Q: The target is an anti-sigma factor antagonist from Acidobacteriota.

Target sequence: MASWGKSAMPLYIVEKMLDDLVLLDLRGRLILGRETADLRGRLGRLLDSGHLRIILKLEGVSYIDSSGLSTLVACYTSARKRGGDLKLTHLTTRVRDLMQITRLSTVFETYNTVEEAQKSFQASS

Starting minibinder: PSELIKILIKKLAEYVEALKKKEGNKEEFEEFIKEVKEEVKEDDDDDDDDILLVEVVVDAILAAFNAPDDERDEIIKIIIKIIKQQQ

Co-folded model of the target and the binder:
């Protein structure tokens, strides 16, 4: 079938284990609906399994709406409440601007690379 | 920001205070936002940045309504932080 529509590929999450960290590489649109539900569900299961140190790589996020931003807040608080942390990497210019506009730039720890985020977990625990 | 945006931020702060005291009603909040969204939709040149901030605060309050009690308090702290930066 060649006419499946864009709704079939809204957000793709690639999960990788990096030592005692989990990297979630987000690709596509992080918007209200299945997209935010998928991220929140994936994160919830990781936290429930004891994976408390999470890195979100945002380089592949082409669009994010207010629900996507609020979902990042909810994911962050869930990780923090369980004694873990959630850090962001590879913010595009657009995502960085939206974080500033919504006053969320001071809420999250952001890093240019996954390696920098990994090192931050070693230093701050 | 427009007078509408200022009124919305003030009202949203009131809902955050009510939620903090466990007095908030999610259905009332959703009806409030639905009515306001219709009003904002008719306003052609609203500042997209101010609308986005309002939308993020709205969605964070909804997330707080749905969160377990111990996570709710942390979401509320973040909402208060971003609202106060607007003052």
């Amino acid at each position: 079938m060649a006419s499946w529509g864009k709704s079939a590929m809204p957000l793709y999450i690639v999960e990788k284990m990096l030592d005692d960290l989990v990297l979630l590489d987000l690709r596509g649109r992080l918007i209200l609906g299945r997209e935010t539900a998928d991220l929140r569900g994936r994160l919830g299961r990781l936290l429930d399994s004891g994976h408390l140190r999470i890195i979100l790589k945002l380089e592949g996020v082409s669009y994010i709406d207010s629900s996507g931003l609020s979902t990042l807040v909810a994911c962050y608080t869930s990780a923090r409440k369980r004694g873990g942390d959630l850090k962001l990497t590879h913010l595009t210019t657009r995502v960085r601007d939206l974080m500033q506009i919504t006053r969320l730039s001071t809420v999250f720890e952001t890093y240019n690379t996954v390696e920098e985020a990994q090192k931050s977990f070693q230093a701050s625990s | 920001p427009s007078e509408l945006i200022k009124i919305l931020i003030k009202k949203l702060a009131e809902y955050v205070e009510a939620l903090k005291k466990k007095e908030g009603n999610k259905e009332e909040f959703e009806e409030f936002i639905k009515e306001v969204k219709e009003e904002v939709k008719e306003d052609d040149d609203d500042d997209d940045d101010d609308i986005l901030l309002v939308e993020v605060v709205v969605d964070a309050i909804l997330a707080a309504f749905n969160a377990p009690d111990d996570e709710r308090d942390e979401i509320i702290k973040i909402i208060i932080k971003i609202i106060k930066q607007q003052q």

A: Every structure and outcome here is a computed prediction, with no laboratory measurement behind it.

Q: The first candidate is L52Y+D59N+A60G, in the binder's third helix. L52 touches target S66 and T102, D59 hydrogen-bonds to target S66 and S67, and A60 grazes target S70. Any predicted binding penalty?

A: Yes, a penalty, so the starting design remains the parent. Y52 reaches further, to target D65, L69 and L98, and N59 still bonds to both serines, but binder I82 loses target R103. Glycine may loosen the helix, though no substitution can be blamed individually.

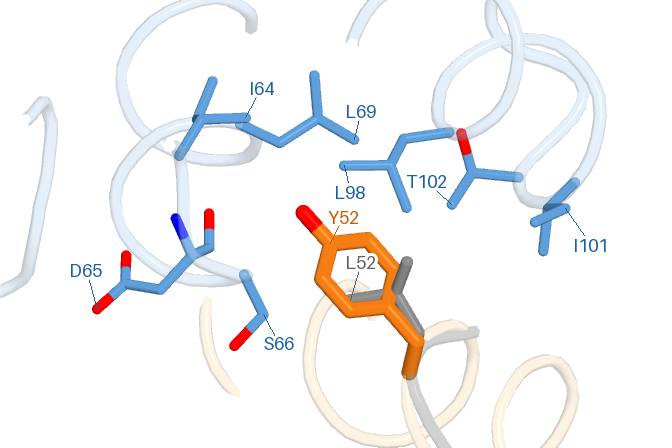
L52Y near target D65, S66, L69, L98 and T102, with the old side chain gray, the new one orange and target residues blue. In every panel, a dashed line is a polar contact in that particular model; some don't hold up in repeat predictions, and the text doesn't count them.

Q: In the binder's fourth helix, I75 rests against target T77. Does I75L help or hurt the prediction?

A: It hurts badly. L75 keeps T77 and adds target V73, while binder D59 stops packing against target S66 and binder I82 leaves target R103. The helices may sit differently, but these changes hardly explain so large a drop.

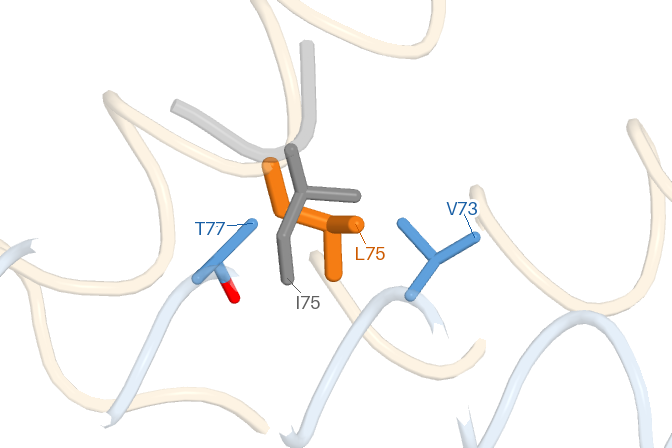
I75L beside target V73 and T77.

Q: Binder D49 touches target I101, binder I78 nestles among target V73, Y76 and V107, and binder Q85 meets target R103. What's D49V+I78L+Q85R likely to do to binding?

A: Likely diminish it greatly, with no reliable placement on the target. Leucine may fit the hydrophobic patch differently, and R85 could repel target R103, but both are conjecture.

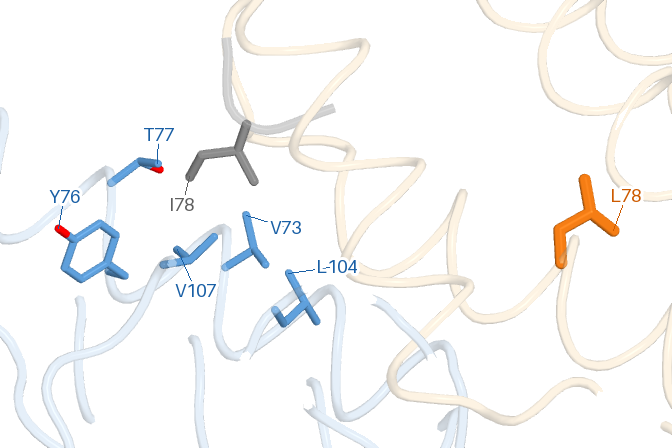
I78L overlaid on the parent's pose, near target V73, Y76 and V107.

Q: Binder V56 sits against target S66, L69 and T102. Is V56A predicted to be a gain-of-affinity substitution?

A: No, predicted affinity falls sharply, and the binding mode becomes uncertain. Valine probably fills this spot closely, and trimming it to alanine would leave a gap.

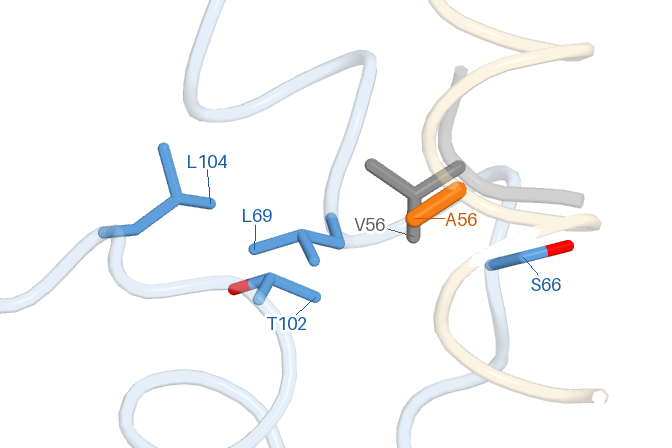
V56A among target S66, L69 and T102.

Q: Binder D49 contacts target I101, binder D59 bonds to target S66 and S67, and binder Q85 lies against target R103. Any modelled penalty from D49V+D59W+Q85W?

A: Yes, a heavy one, leaving no trustworthy arrangement of the complex. Tryptophan cannot accept hydrogen bonds as aspartate does, and the added bulk may crowd the interface, but the effects are inseparable.

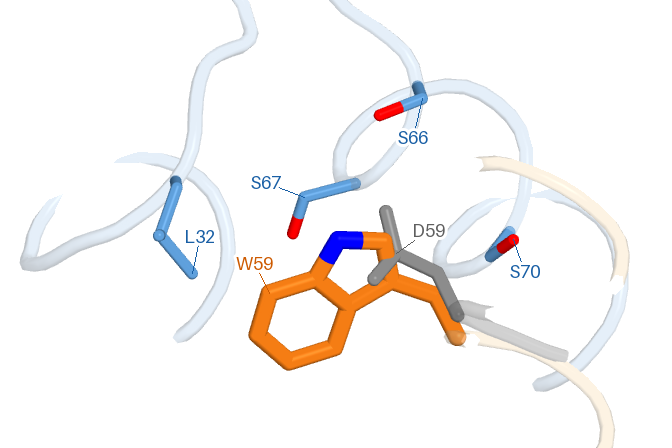
D59W near target S66, S67 and S70.

Q: A63, in the binder's third helix, makes no lasting contact with the target. Does A63H help or hurt predicted binding?

A: It helps, and this candidate becomes the parent. H63 hydrogen-bonds to target S70 and lies against S70 and A74, although binder D59 gives up its packing on target S66. Histidine apparently spans a gap that alanine cannot, bringing a polar ring to the serine's hydroxyl.

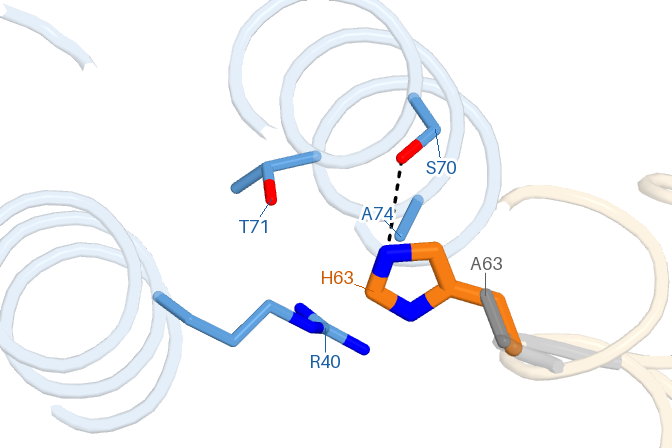
A63H beside target S70 and A74.

Q: In this parent, L52 touches target S66, I101 and T102, L53 touches target T102 and R103, and E74 touches target T77 and K81. What's L52A+L53I+E74A likely to do to binding?

A: Likely diminish it severely. A74 keeps its neighbors, but A52 and I53 only skim target I101 and T102, and binder I82 and Q85 lose hydrogen bonds to target R103. Thinner hydrophobic coverage around target T102 is a plausible cause.

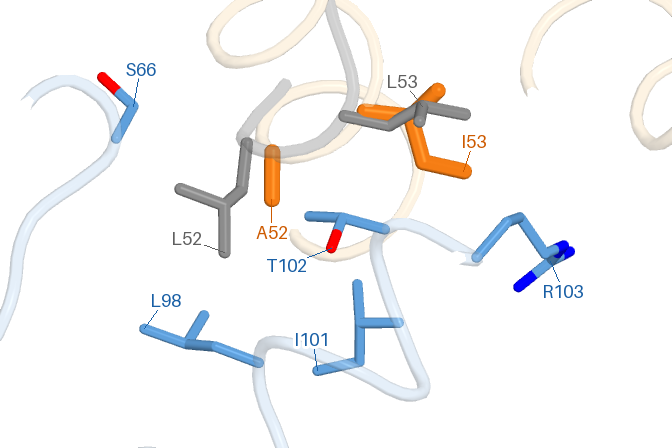
L52A+L53I near target S66, I101, T102 and R103.

Q: Binder I78 covers target V73, Y76 and V107. Is I78E a gain-of-affinity substitution in the prediction?

A: No, computed affinity drops steeply, and no dependable pose emerges. Glutamate would put a charge against a hydrophobic surface, probably shedding water without finding a compensating partner.

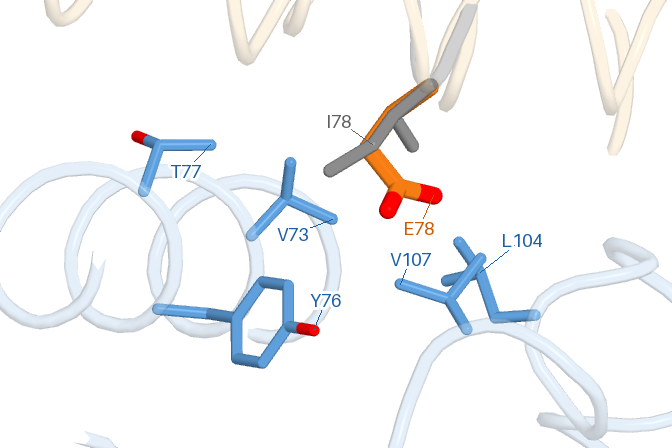
I78E superimposed on the parent's pose, near target V73, Y76 and V107.

Q: Binder E71 forms a salt bridge with target R40 and a hydrogen bond to target S78. Binder D49 touches target I101, and binder I78 meets target V73, Y76 and V107. Any predicted penalty from D49M+E71H+I78V?

A: Yes, a large one, and the binder's position is unresolved. Histidine lacks the negative charge that pairs with R40, and valine offers the hydrophobic patch less surface. Either could contribute, as could M49.

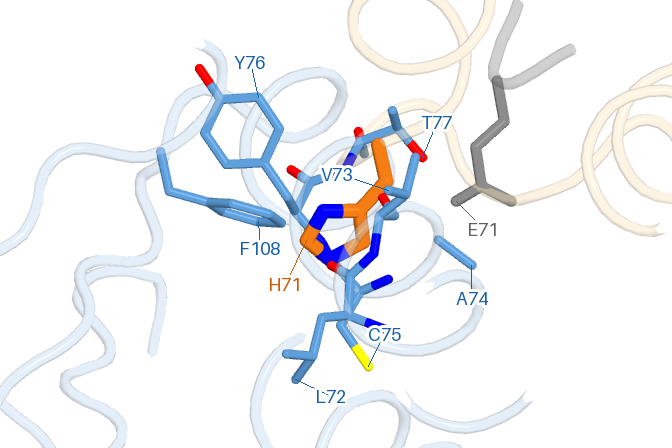
E71H mapped onto the parent's pose, near target V73, A74 and T77.

Q: Binder L53 leans on target T102 and R103, binder D59 bonds to target S66 and S67, and binder D70 touches target K81. Does L53N+D59S+D70N help or hurt in the model?

A: It hurts greatly, yielding no credible docking. The candidate removes a hydrophobic side chain and two negative charges, including one beside a target lysine. Which loss matters most is unknown.

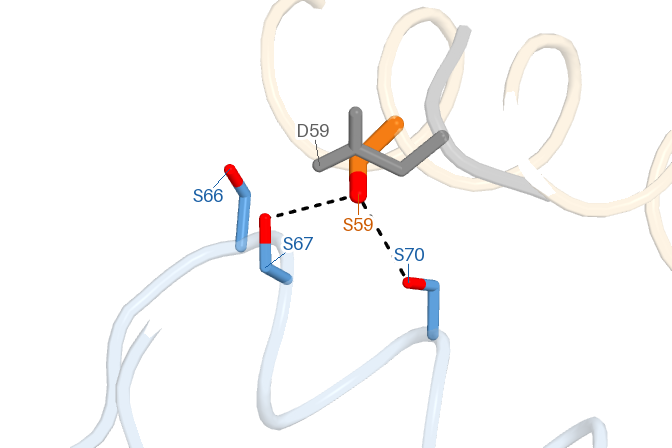
D59S beside target S66, S67 and S70.

Q: Binder V56 meets target S66, L69 and T102, binder I82 meets target R103 and L104, and the binder's terminal Q87 brushes R103. What's V56P+I82V+Q87M likely to do to binding?

A: Likely diminish it drastically; the complex has no convincing geometry. Proline is the natural suspect, since it breaks backbone hydrogen bonding within a helix, but it is not tested alone.

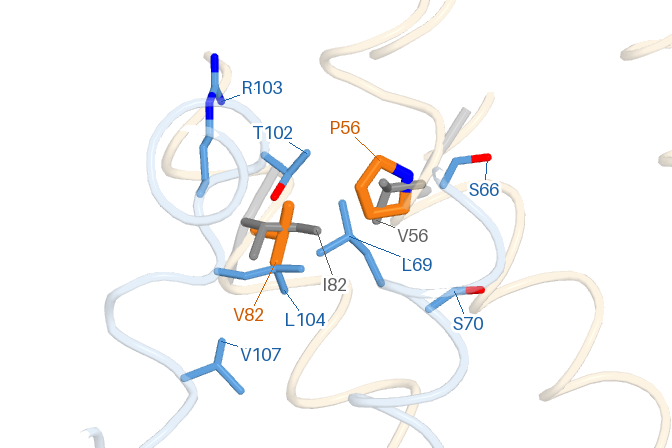
V56P+I82V placed on the parent's pose, near target S66, L69, T102, R103 and L104.

Q: Binder E55 and Q87 graze target S66 and R103, respectively, while binder I82 touches target L104 and bonds through its backbone to R103. Is E55R+I82M+Q87A expected to gain affinity?

A: No, expected affinity declines. R55 reaches S66 and A87 makes no stable contact. M82 touches target T102 and L104 but loses R103, as does binder L53, and binder L52 leaves T102. Poorer packing along this stretch may outweigh the additions.

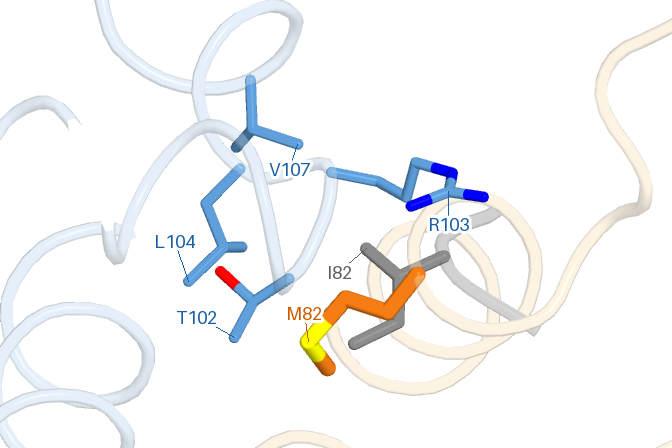
I82M near target T102, R103 and L104.

Q: Binder E55 skims target S66, binder D70 touches target K81, and binder I75 touches target T77. Any computed penalty from E55Q+D70L+I75V?

A: Yes, a severe one. All three replacements keep their neighbors, yet binder H63 loses target S70 and binder Q85 loses its bond to the backbone of target R103. Removing the acid beside target K81 may contribute, but local contacts explain little.

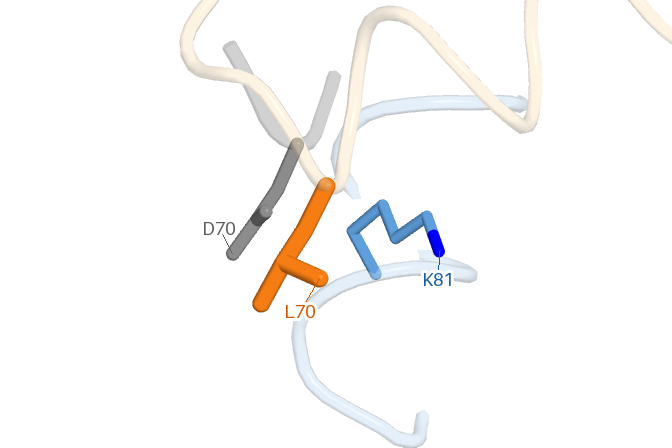
D70L next to target K81.

Q: Binder L53 lies against target T102 and R103. Does L53S help or hurt predicted binding?

A: It hurts considerably. S53 hydrogen-bonds to the backbone of target I101, but leucine's packing disappears, and binder I82 and Q85 lose hydrogen bonds to R103. In this parent, leucine seems to support contacts that a small polar residue cannot.

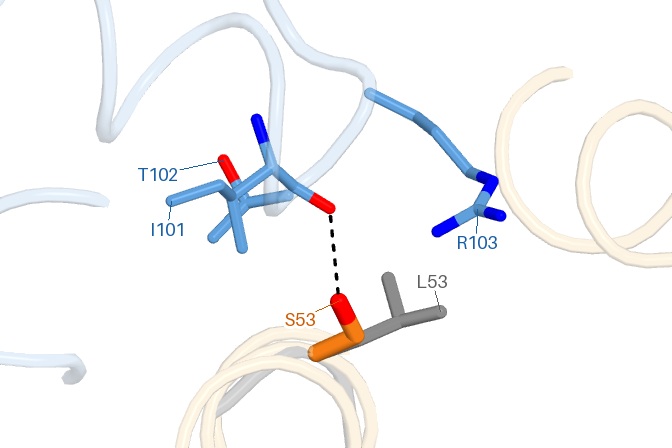
L53S beside target I101, T102 and R103.

Q: Binder L52 touches target S66, I101 and T102, binder A60 grazes target S70, and binder I75 rests on target T77. What's L52F+A60I+I75L likely to do to binding?

A: Likely enhance it, so this becomes the parent. F52 spreads across target D65, S66, L69, L98 and T102, I60 reaches target S70 and V73, and L75 keeps T77. Meanwhile, binder L53 draws back from T102 and R103, and binder V56 loses L69.

Fuller hydrophobic packing probably drives the gain, but none of the substitutions earns separate credit. I75L alone hurt the starting design's prediction, and tyrosine at 52 reached the same target residues in a losing candidate.

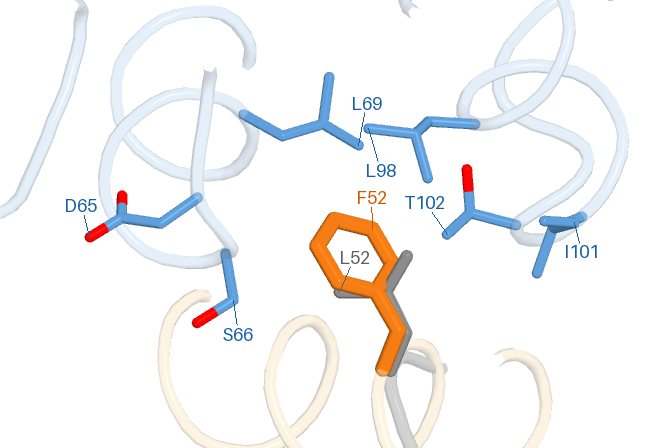
L52F among target D65, S66, L69, L98 and T102.

Q: Binder L53 now only skims target I101 and T102, binder E55 brushes target S66, and binder Q85 touches target R103. Is L53S+E55H+Q85L a predicted gain in affinity?

A: No, predicted affinity is reduced. The replacements keep much the same contacts. Binder E42 gains a hydrogen bond to target S66, while binder H63 loses its bond to target S70. That loss may matter, though its cause is unclear.

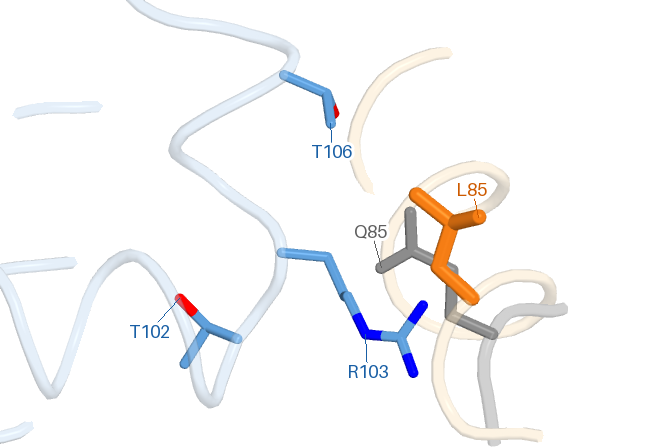
Q85L near target T102, R103 and T106.

Q: Binder L53 grazes target I101 and T102, binder I80 has no consistent target contact, and binder I82 touches target L104. Any modelled penalty from L53S+I80V+I82L?

A: Essentially none, and no bonus either, so the parent stays. S53 bonds to the backbone of I101 and touches T102, V80 stays clear of the target, and L82 adds target R103. L53S may cost less now that leucine contributes little packing, or the other substitutions may compensate.

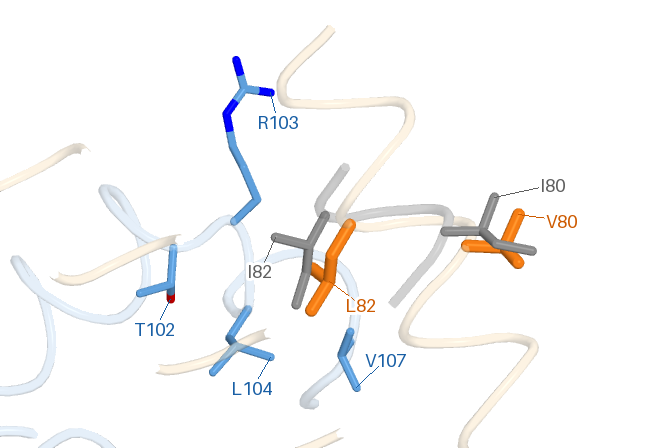
I82L+I80V with target T102, R103, L104 and V107.

Q: Binder E55 brushes target S66, binder V56 contacts target S66 and T102, and binder E71 pairs with target R40 and bonds to target T77 and S78. Does E55N+V56H+E71S help or hurt the prediction?

A: It hurts badly, and no pose can be trusted. Histidine may be too bulky and polar for valine's site, and serine cannot form the salt bridge, but their contributions remain entangled.

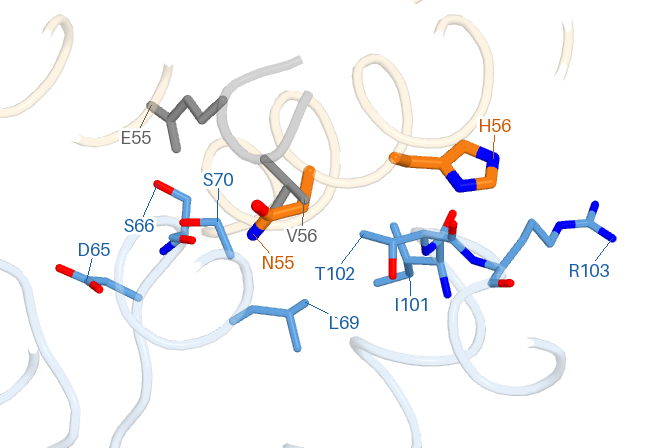
V56H+E55N overlaid on the parent's pose, near target S66, L69 and T102.

Q: Which design is best overall?

A: The one carrying A63H and L52F+A60I+I75L. Its predicted binding is far better than the starting design's, and its interface is modelled with confidence.

Final sequence: PSELIKILIKKLAEYVEALKKKEGNKEEFEEFIKEVKEEVKEDDDDDDDDIFLVEVVVDIILHAFNAPDDERDELIKIIIKIIKQQQ

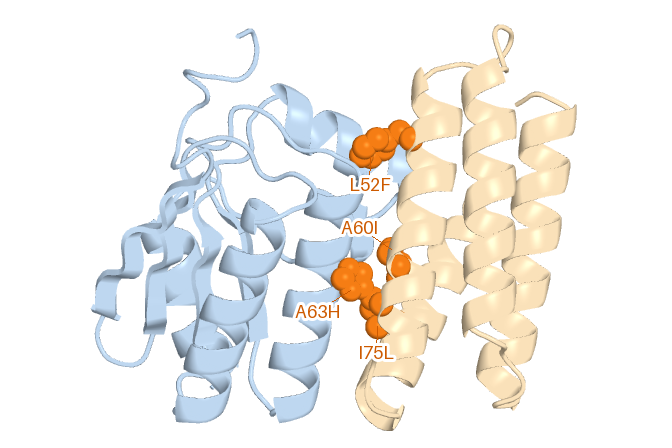
The final complex, with the target pale blue, the binder pale orange and side chains that differ from the start as orange spheres.

Q: What does this target want from a binder?

A: The predictions favor two helices with well-fitted hydrophobic side chains, supported by polar contacts. Single substitutions give the clearest evidence: valine at binder 56 against target S66 and T102, isoleucine at 78 over target V73, Y76 and V107, and histidine at 63 bonding to target S70.

Phenylalanine at binder 52, reaching target L69 and L98, and isoleucine at 60, reaching target V73, are favored as part of a combination. The best design also keeps D59 at target S66 and S67, D70 beside target K81, E71 paired with target R40, a hydrophobic residue at 82 against target L104, and Q85 at target R103. Their support is less direct, because they change only alongside other positions.

The predictions argue against shrinking binder V56 or putting an acid at 78, and more tentatively against proline or histidine at 56 and removing the acids at 59, 70 and 71. Binder positions 53 and 75 appear to depend on their surroundings, so substitutions there need judging afresh in each parent.